# Nanobody substitutions against a predicted metal-binding protein from Acidaminococcaceae

Target sequence: MKKVAIIRCLDVSMRCVGASCMKSFNNRTVKFERYGDEKLELFAGLTCNGCGKTVENDEGLKKKLDRLAEEPVDVVHFSSCTNKKDKENPELKKRCPWVEKMKDYLEGKGVEVVYGTHH

Starting nanobody, numbered sequentially rather than by an antibody scheme: QVQLVESGGGLVQAGGSLRLSCAASGFTVRTNNMAWYRQAPGKEREWVAAIFSSGGSTRYADSVKGRFTISRDNAKNTVYLQMNSLKPEDTAVYYCNVYVRMEYGRKEEYWGQGTQVTVSA

All structures and outcomes here are computed predictions, and none has been tested experimentally.

## T31S, F52L and R59T

This mutant, with T31S in CDR1 and F52L and R59T in CDR2, scores below the starting design. The model cannot place either nanobody reliably on the target, so no contacts explain the difference.

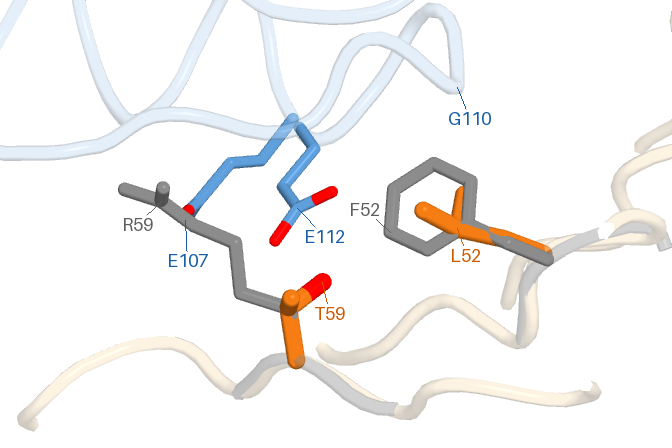
F52L and R59T near target Glu107, Gly110 and Glu112, with the old binder overlaid on the new pose (old side chains gray, new ones orange, target residues blue). Each close-up shows one of several predicted models, with close polar atoms joined by dashes; a bond that most other predictions lack is treated as absent in the text.

## R30I, T31D and E103A

Combining R30I and T31D in CDR1 with E103A in CDR3 also scores below the start. The binding mode remains uncertain, leaving no structural reason for the drop.

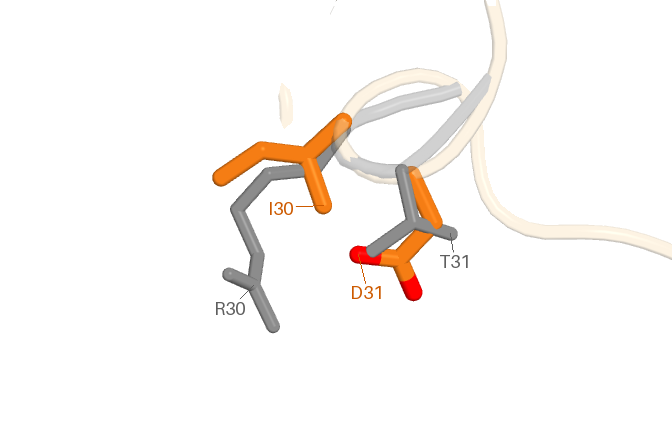
T31D and R30I, with the old binder overlaid on the new pose and no target residue near enough to show.

## S54T and G55L

With S54T and G55L in CDR2, the modelled interaction gets much stronger, and this mutant becomes the best design so far. A well-defined pose appears. Binder Thr54 rests against the target's helical Arg34 and Tyr35 and hydrogen-bonds to its loop residue Glu112. Binder Leu55 also bonds to Glu112, through its backbone, and packs against Val114 on a target strand.

Threonine adds a methyl group while keeping serine's hydroxyl, and leucine supplies a hydrophobic side chain where glycine has none. The added nonpolar surface probably helps seat CDR2, although the two contributions cannot be separated.

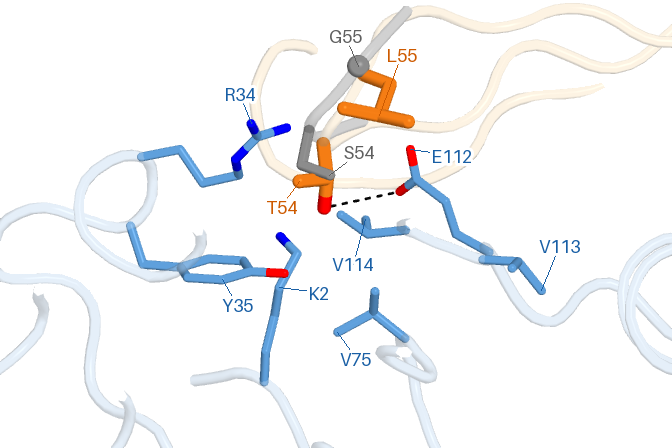
S54T and G55L among target Lys2, Arg34, Tyr35, Val75, Glu112 and Val114.

## R30S, R101I and K107R

R30S in CDR1, together with R101I and K107R in CDR3, is predicted to be very damaging. The pose is no longer reliable. Beforehand, binder Arg101 and Lys107 both form salt bridges with target Asp74 and contact Pro72 in the same loop, while binder Arg30 has no consistent partner.

Arginine at 107 keeps the charge, but isoleucine at 101 can make neither the salt bridge nor Arg101's hydrogen bond to the Pro72 backbone. That makes R101I the likeliest cause.

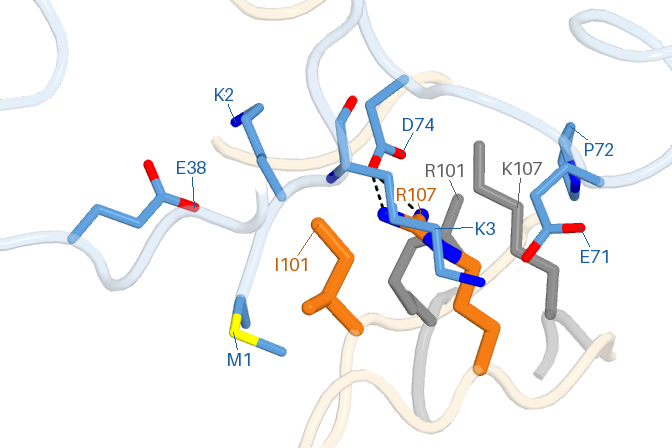
R101I and K107R near target Met1, Lys3, Pro72 and Asp74.

## F52Q and T54Y

By the model, the CDR2 mutant carrying F52Q and T54Y is far less likely to bind. It has no dependable pose. In the best design so far, binder Phe52 lies across target Glu107, Gly110, Val111 and Glu112. Glutamine would replace that flat nonpolar face with a flexible amide, and tyrosine may be too large for the space binder Thr54 occupies. Either could unseat the loop.

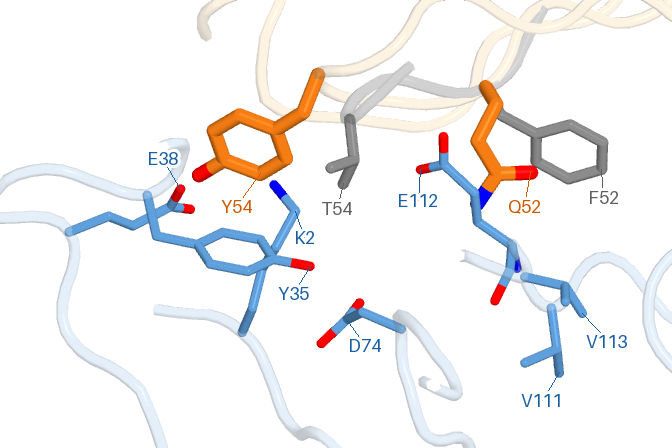
F52Q and T54Y overlaid on the earlier design's pose, near target Tyr35, Val111 and Glu112.

## T31I

T31I alone, in CDR1, scores far below the best design so far. Binder Thr31 has a backbone hydrogen bond to target Lys2, and with isoleucine the whole pose becomes uncertain. Isoleucine has the same backbone groups, so that contact does not readily explain the result. A larger hydrophobic side chain may be unwelcome in these charged surroundings.

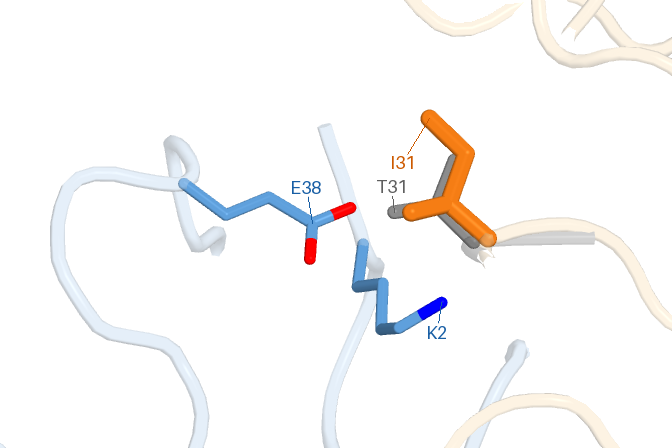
T31I beside target Lys2 and Glu38.

## T31D and K107R

Pairing T31D in CDR1 with K107R in CDR3 is predicted to be advantageous, and both substitutions are carried forward. The nanobody shifts on the target. Binder Asp31 lacks threonine's bond to target Lys2. Binder Arg107 gives up lysine's salt bridge with target Asp74 and only brushes Pro72, Lys109 and Gly110.

CDR2 resettles too. Binder Ser53 loses its hydrogen bonds to target Lys2 and Glu112, Thr54 trades target Arg34 for Lys2 and Val75, and Leu55 picks up Arg34. Since both substituted residues lose direct interactions, the benefit may come from the new seating.

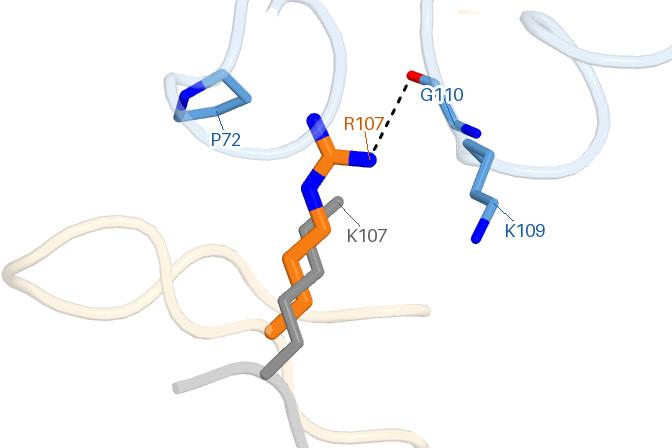
K107R near target Pro72, Lys109 and Gly110, with the old binder overlaid on the new pose.

## N32S

The single CDR1 substitution N32S scores above the best design so far and is kept. Neither asparagine nor serine contacts the target consistently. Elsewhere, binder framework residue Tyr37 gains a hydrogen bond to the backbone of target Gly108, and binder Tyr99 now packs against target Lys109 and Gly110. The effect appears indirect, perhaps because the smaller residue lets the nanobody settle against the end of this target helix.

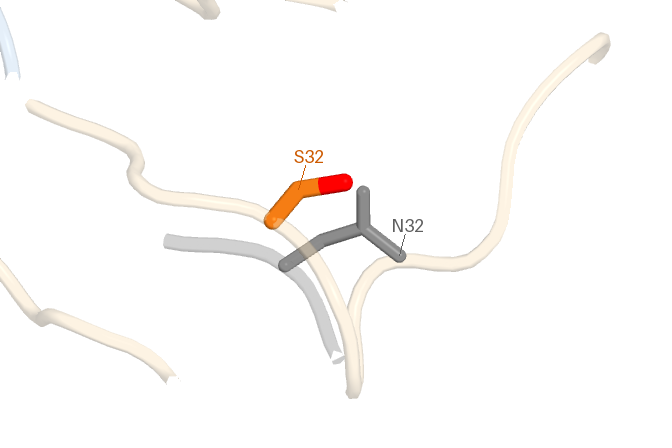
N32S, with no target residue near enough to show.

## R30S

R30S in CDR1 is predicted to be tolerated, scoring about level with the best design so far, which keeps Arg30. Neither side chain has a stable target partner. Binder Arg101 loses its hydrogen bond to the backbone of target Pro72, so that bond seems dispensable.

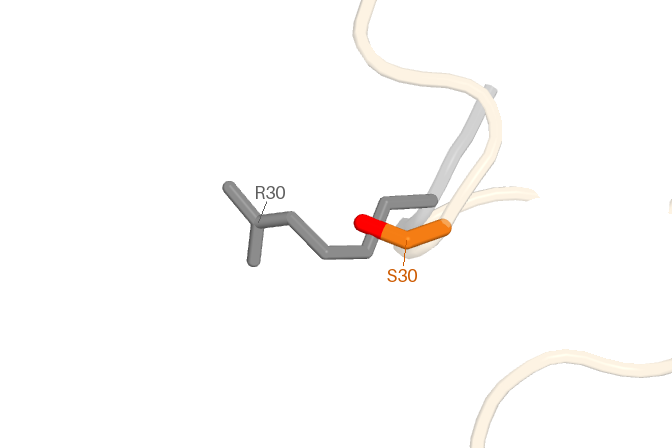
R30S, with no target residue in drawing range.

## T54H and G105E

The modelled interaction gets much weaker with T54H in CDR2 and G105E in CDR3. The model can no longer settle on a pose. Binder Thr54 sits between target Lys2, Tyr35 and Val75, where a histidine ring may not fit. Binder Gly105 has no lasting contact, but replacing a glycine can change a loop's shape, so it may share the blame.

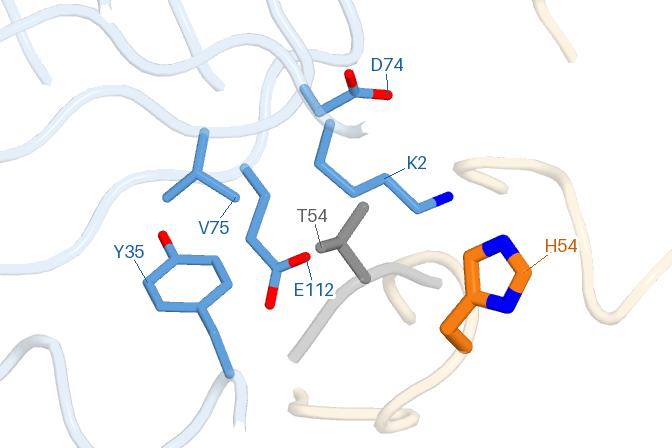
T54H overlaid on the earlier design's pose, among target Lys2, Tyr35, Val75 and Glu112.

## T54A and R107K

T54A in CDR2 with R107K in CDR3 scores far below the best design so far. Binder Ala54 keeps the backbone hydrogen bond to target Glu112 but loses threonine's packing against Lys2, Tyr35 and Val75. Nearby, binder Gly56 loses its bond to target Glu112, and binder Arg59 its bond to the backbone of target Val113.

By this stage, binder Arg107 hydrogen-bonds to the backbones of target Ala69 and Lys109. Lysine preserves those bonds, though not the packing on Ala69, and binder Arg101 ends up near the like-charged target Lys3. The wider losses are in CDR2, suggesting that alanine is too small to hold it in place.

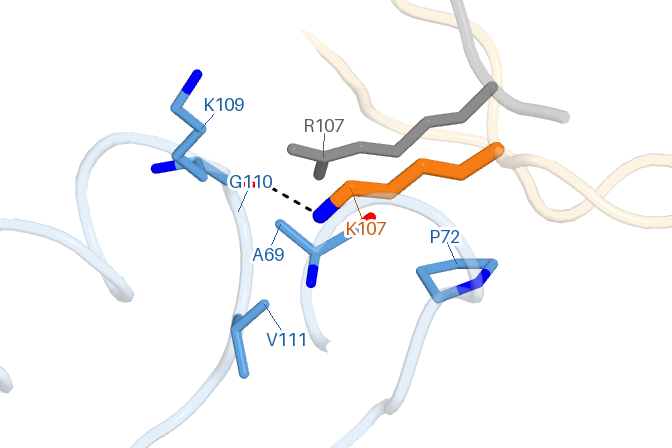
R107K beside target Ala69, Pro72 and Lys109.

## G56V, Y99H and R106I

G56V in CDR2, with Y99H and R106I in CDR3, makes binding less likely by the model. Binder Val56 only grazes target Glu112, without glycine's backbone bond. Binder His99 preserves the packing on target Lys109 and Gly110, while Ile106 loses arginine's faint contact with target Glu70.

Binder Ser57 also stops packing on Glu112, and binder Tyr37 and Arg101 lose their bonds to the target backbone. A branched side chain at 56 may distort the CDR2 turn, though the other substitutions could contribute.

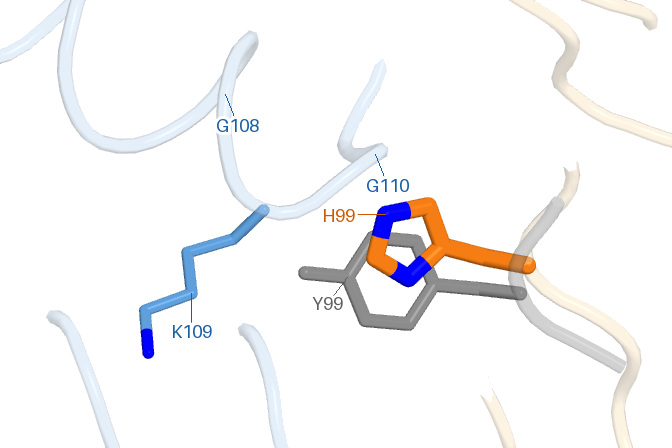
Y99H beside target Gly108, Lys109 and Gly110.

## S32N, E103A and R107K

The combination of S32N in CDR1 with E103A and R107K in CDR3 is predicted to be highly damaging. Binder positions 32 and 103 make no regular contact before or after, but the pose moves. Binder Lys107 forms a salt bridge with target Asp74 in place of arginine's bonds to the Ala69 and Lys109 backbones.

Binder Ser53 regains target Lys2, and Thr54 returns to target Arg34 and leaves Val75. Binder Tyr37 and Leu55 lose target Gly108 and Tyr35, respectively. Two reversions thus accompany a return toward the earlier seating, and the recovered salt bridge evidently does not compensate.

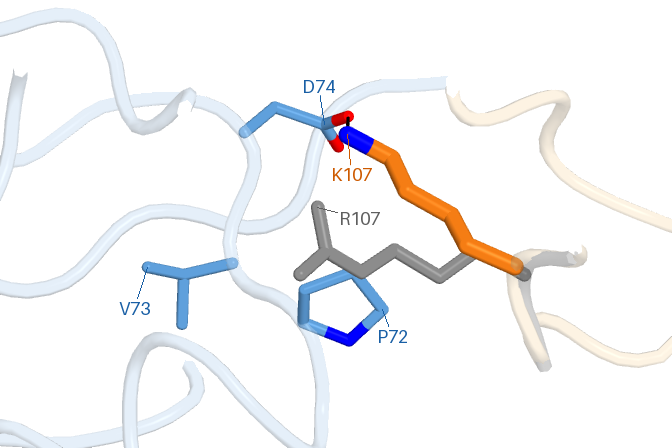
R107K near target Pro72, Val73 and Asp74, with the old binder overlaid on the new pose.

## F52L, S57K and Y99S

With F52L and S57K in CDR2 and Y99S in CDR3, the mutant scores far below the best design so far. No trustworthy pose remains. The binder loses the rings of Phe52 and Tyr99, which cover the target surface around Gly110, as well as Ser57, which packs against and hydrogen-bonds to target Glu112. Lysine complements glutamate in charge but may be too long for so close a fit. Any of these changes could be responsible.

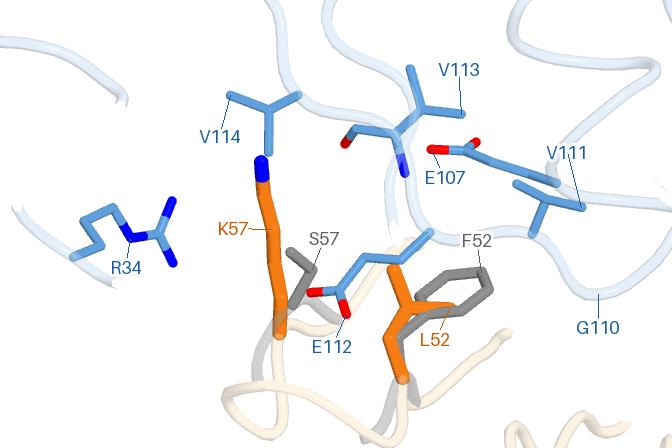
F52L and S57K overlaid on the earlier design's pose, near target Glu107, Gly110, Val111 and Glu112.

## G56Y and S57D

G56Y and S57D, neighbours in CDR2, leave the modelled interaction much weaker. Binder Tyr56 makes only glancing contact with target Glu112, and binder Asp57 replaces serine's hydrogen bonds with a negative charge beside that glutamate. Binder Phe52 loses target Gly110, and binder Leu55 loses target Val75. Bulk and charge repulsion probably combine to loosen the loop.

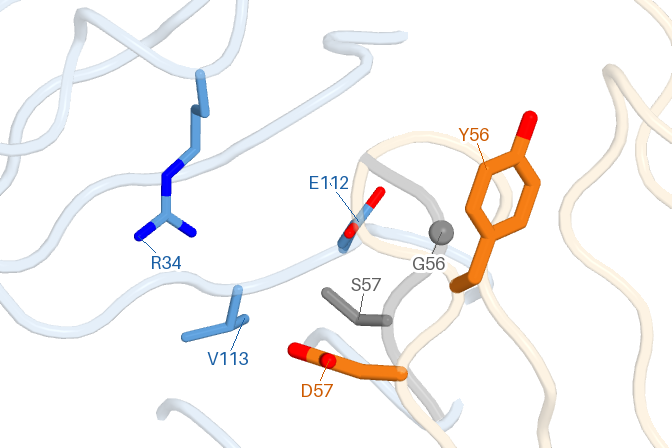
S57D and G56Y near target Arg34, Glu112 and Val113.

## Y99A and G105S

The CDR3 substitutions Y99A and G105S make the nanobody far less likely to bind, according to the model. Its placement becomes uncertain. Alanine is probably too short to replace binder Tyr99 against target Lys109 and Gly110. However, this is also another mutant that loses both Gly105 and the pose, so loop flexibility may matter.

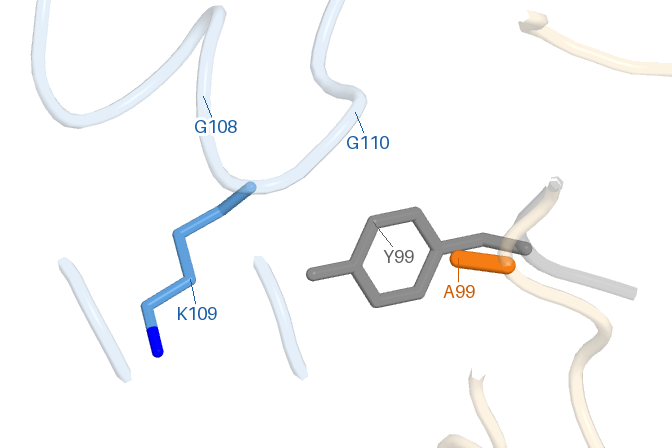
Y99A overlaid on the earlier design's pose, beside target Gly108, Lys109 and Gly110.

## T54D and L55G

T54D with L55G in CDR2 is predicted to be severely damaging. The model finds no convincing pose. Glycine removes the side chain that binder Leu55 packs against target Arg34, Tyr35, Val75 and Glu112. Aspartate at binder position 54 brings a charge next to target Val75, near the acidic Asp74 and Glu112. Both changes plausibly undermine the CDR2 anchor.

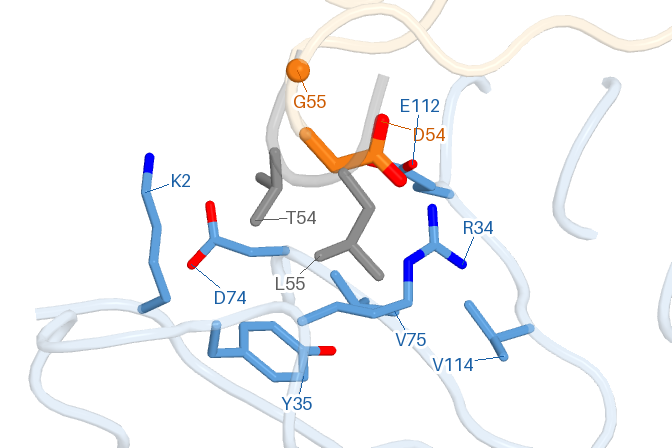
T54D and L55G overlaid on the earlier design's pose, among target Arg34, Tyr35, Asp74, Val75 and Glu112.

## R101K and R107K

Making R101K and R107K in CDR3 scores below the best design so far. Binder Lys101 keeps the salt bridge with target Asp74 but not the bond to the Pro72 backbone. Binder Lys107 still reaches target Pro72 and Lys109 but loses Ala69. The hydrogen bond to target Gly108 passes from binder Tyr37 to Tyr99.

The charges are unchanged, so the difference may lie in arginine's longer reach and broad guanidinium group, which can bridge separate backbone carbonyls.

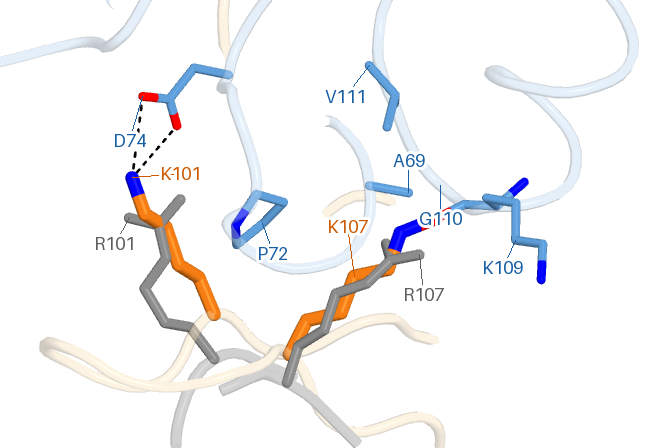
R107K and R101K near target Ala69, Pro72, Asp74 and Lys109.

## T58I, M102Q and E108R

The modelled interaction gets stronger with T58I in CDR2 and M102Q and E108R in CDR3, and all three are kept. None of these binder positions contacts the target consistently, before or after. Binder Leu55 gains packing on target Val114, while binder Arg101 loses its bond to the backbone of target Pro72. These small changes do not clearly explain the gain, which may reflect loop shape or overall charge.

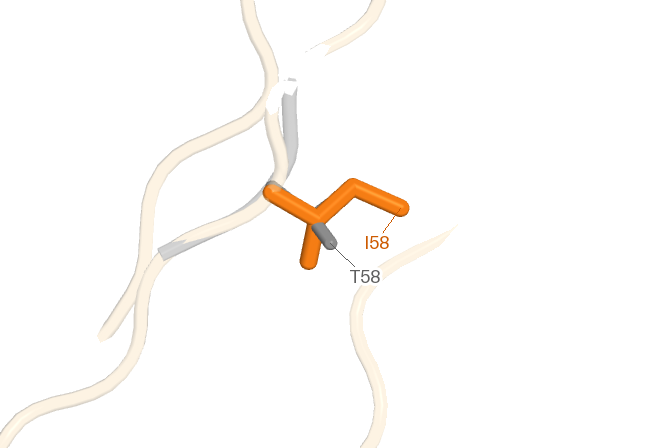
T58I, with no target residue near enough to show.

## The resulting design

This last mutant is the best overall, scoring far above the start with a confidently predicted interface. It carries T31D, N32S, S54T, G55L, T58I, M102Q, K107R and E108R.

Final sequence: QVQLVESGGGLVQAGGSLRLSCAASGFTVRDSNMAWYRQAPGKEREWVAAIFSTLGSIRYADSVKGRFTISRDNAKNTVYLQMNSLKPEDTAVYYCNVYVRQEYGRRREYWGQGTQVTVSA

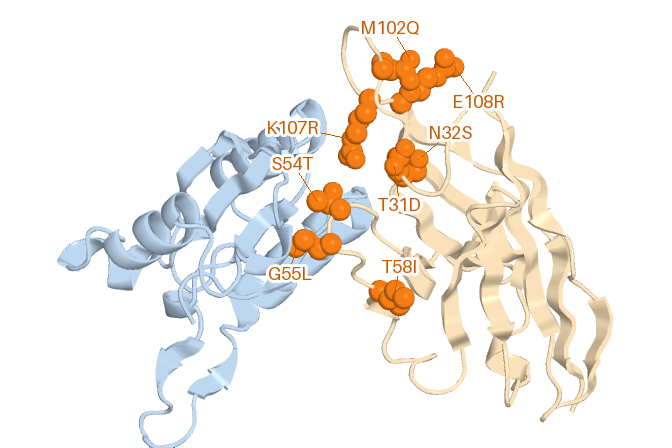
The whole final complex, with the target pale blue, the binder pale orange and the side chains that differ from the start as orange spheres.

## What this target wants from a binder

The predictions favor a CDR2 fitted closely around target Glu112, with hydrogen bonds from the backbone of binder residues 54 to 57. Binder position 54 suits a compact threonine against target Lys2, Tyr35 and Val75, and position 55 a hydrophobic leucine reaching Arg34, Tyr35, Val75 and Val114. Binder Gly56 and Ser57 keep the turn small and uncharged.

Around target Lys109 and Gly110, the model favors aromatic cover from binder Phe52 and Tyr99, with binder Asn33 and Tyr37 bonding to the target backbone. Arginines suit the surrounding sites: binder Arg59 pairs with target Glu107 despite the nearby Lys103, Arg101 with Asp74, and Arg106 with Glu70, while Arg107 bridges the backbones of Ala69 and Lys109. Away from direct contact, serine is preferred to asparagine at binder position 32.

On the binder, the predictions argue against isoleucine at 31; rings, alanine or aspartate at 54; bulk at 56; charge at 57; losing the rings at 52 and 99; and replacing Gly105, Arg101 or Arg107. Apart from T31I, these warnings come from combined substitutions, so each is an inference about its position.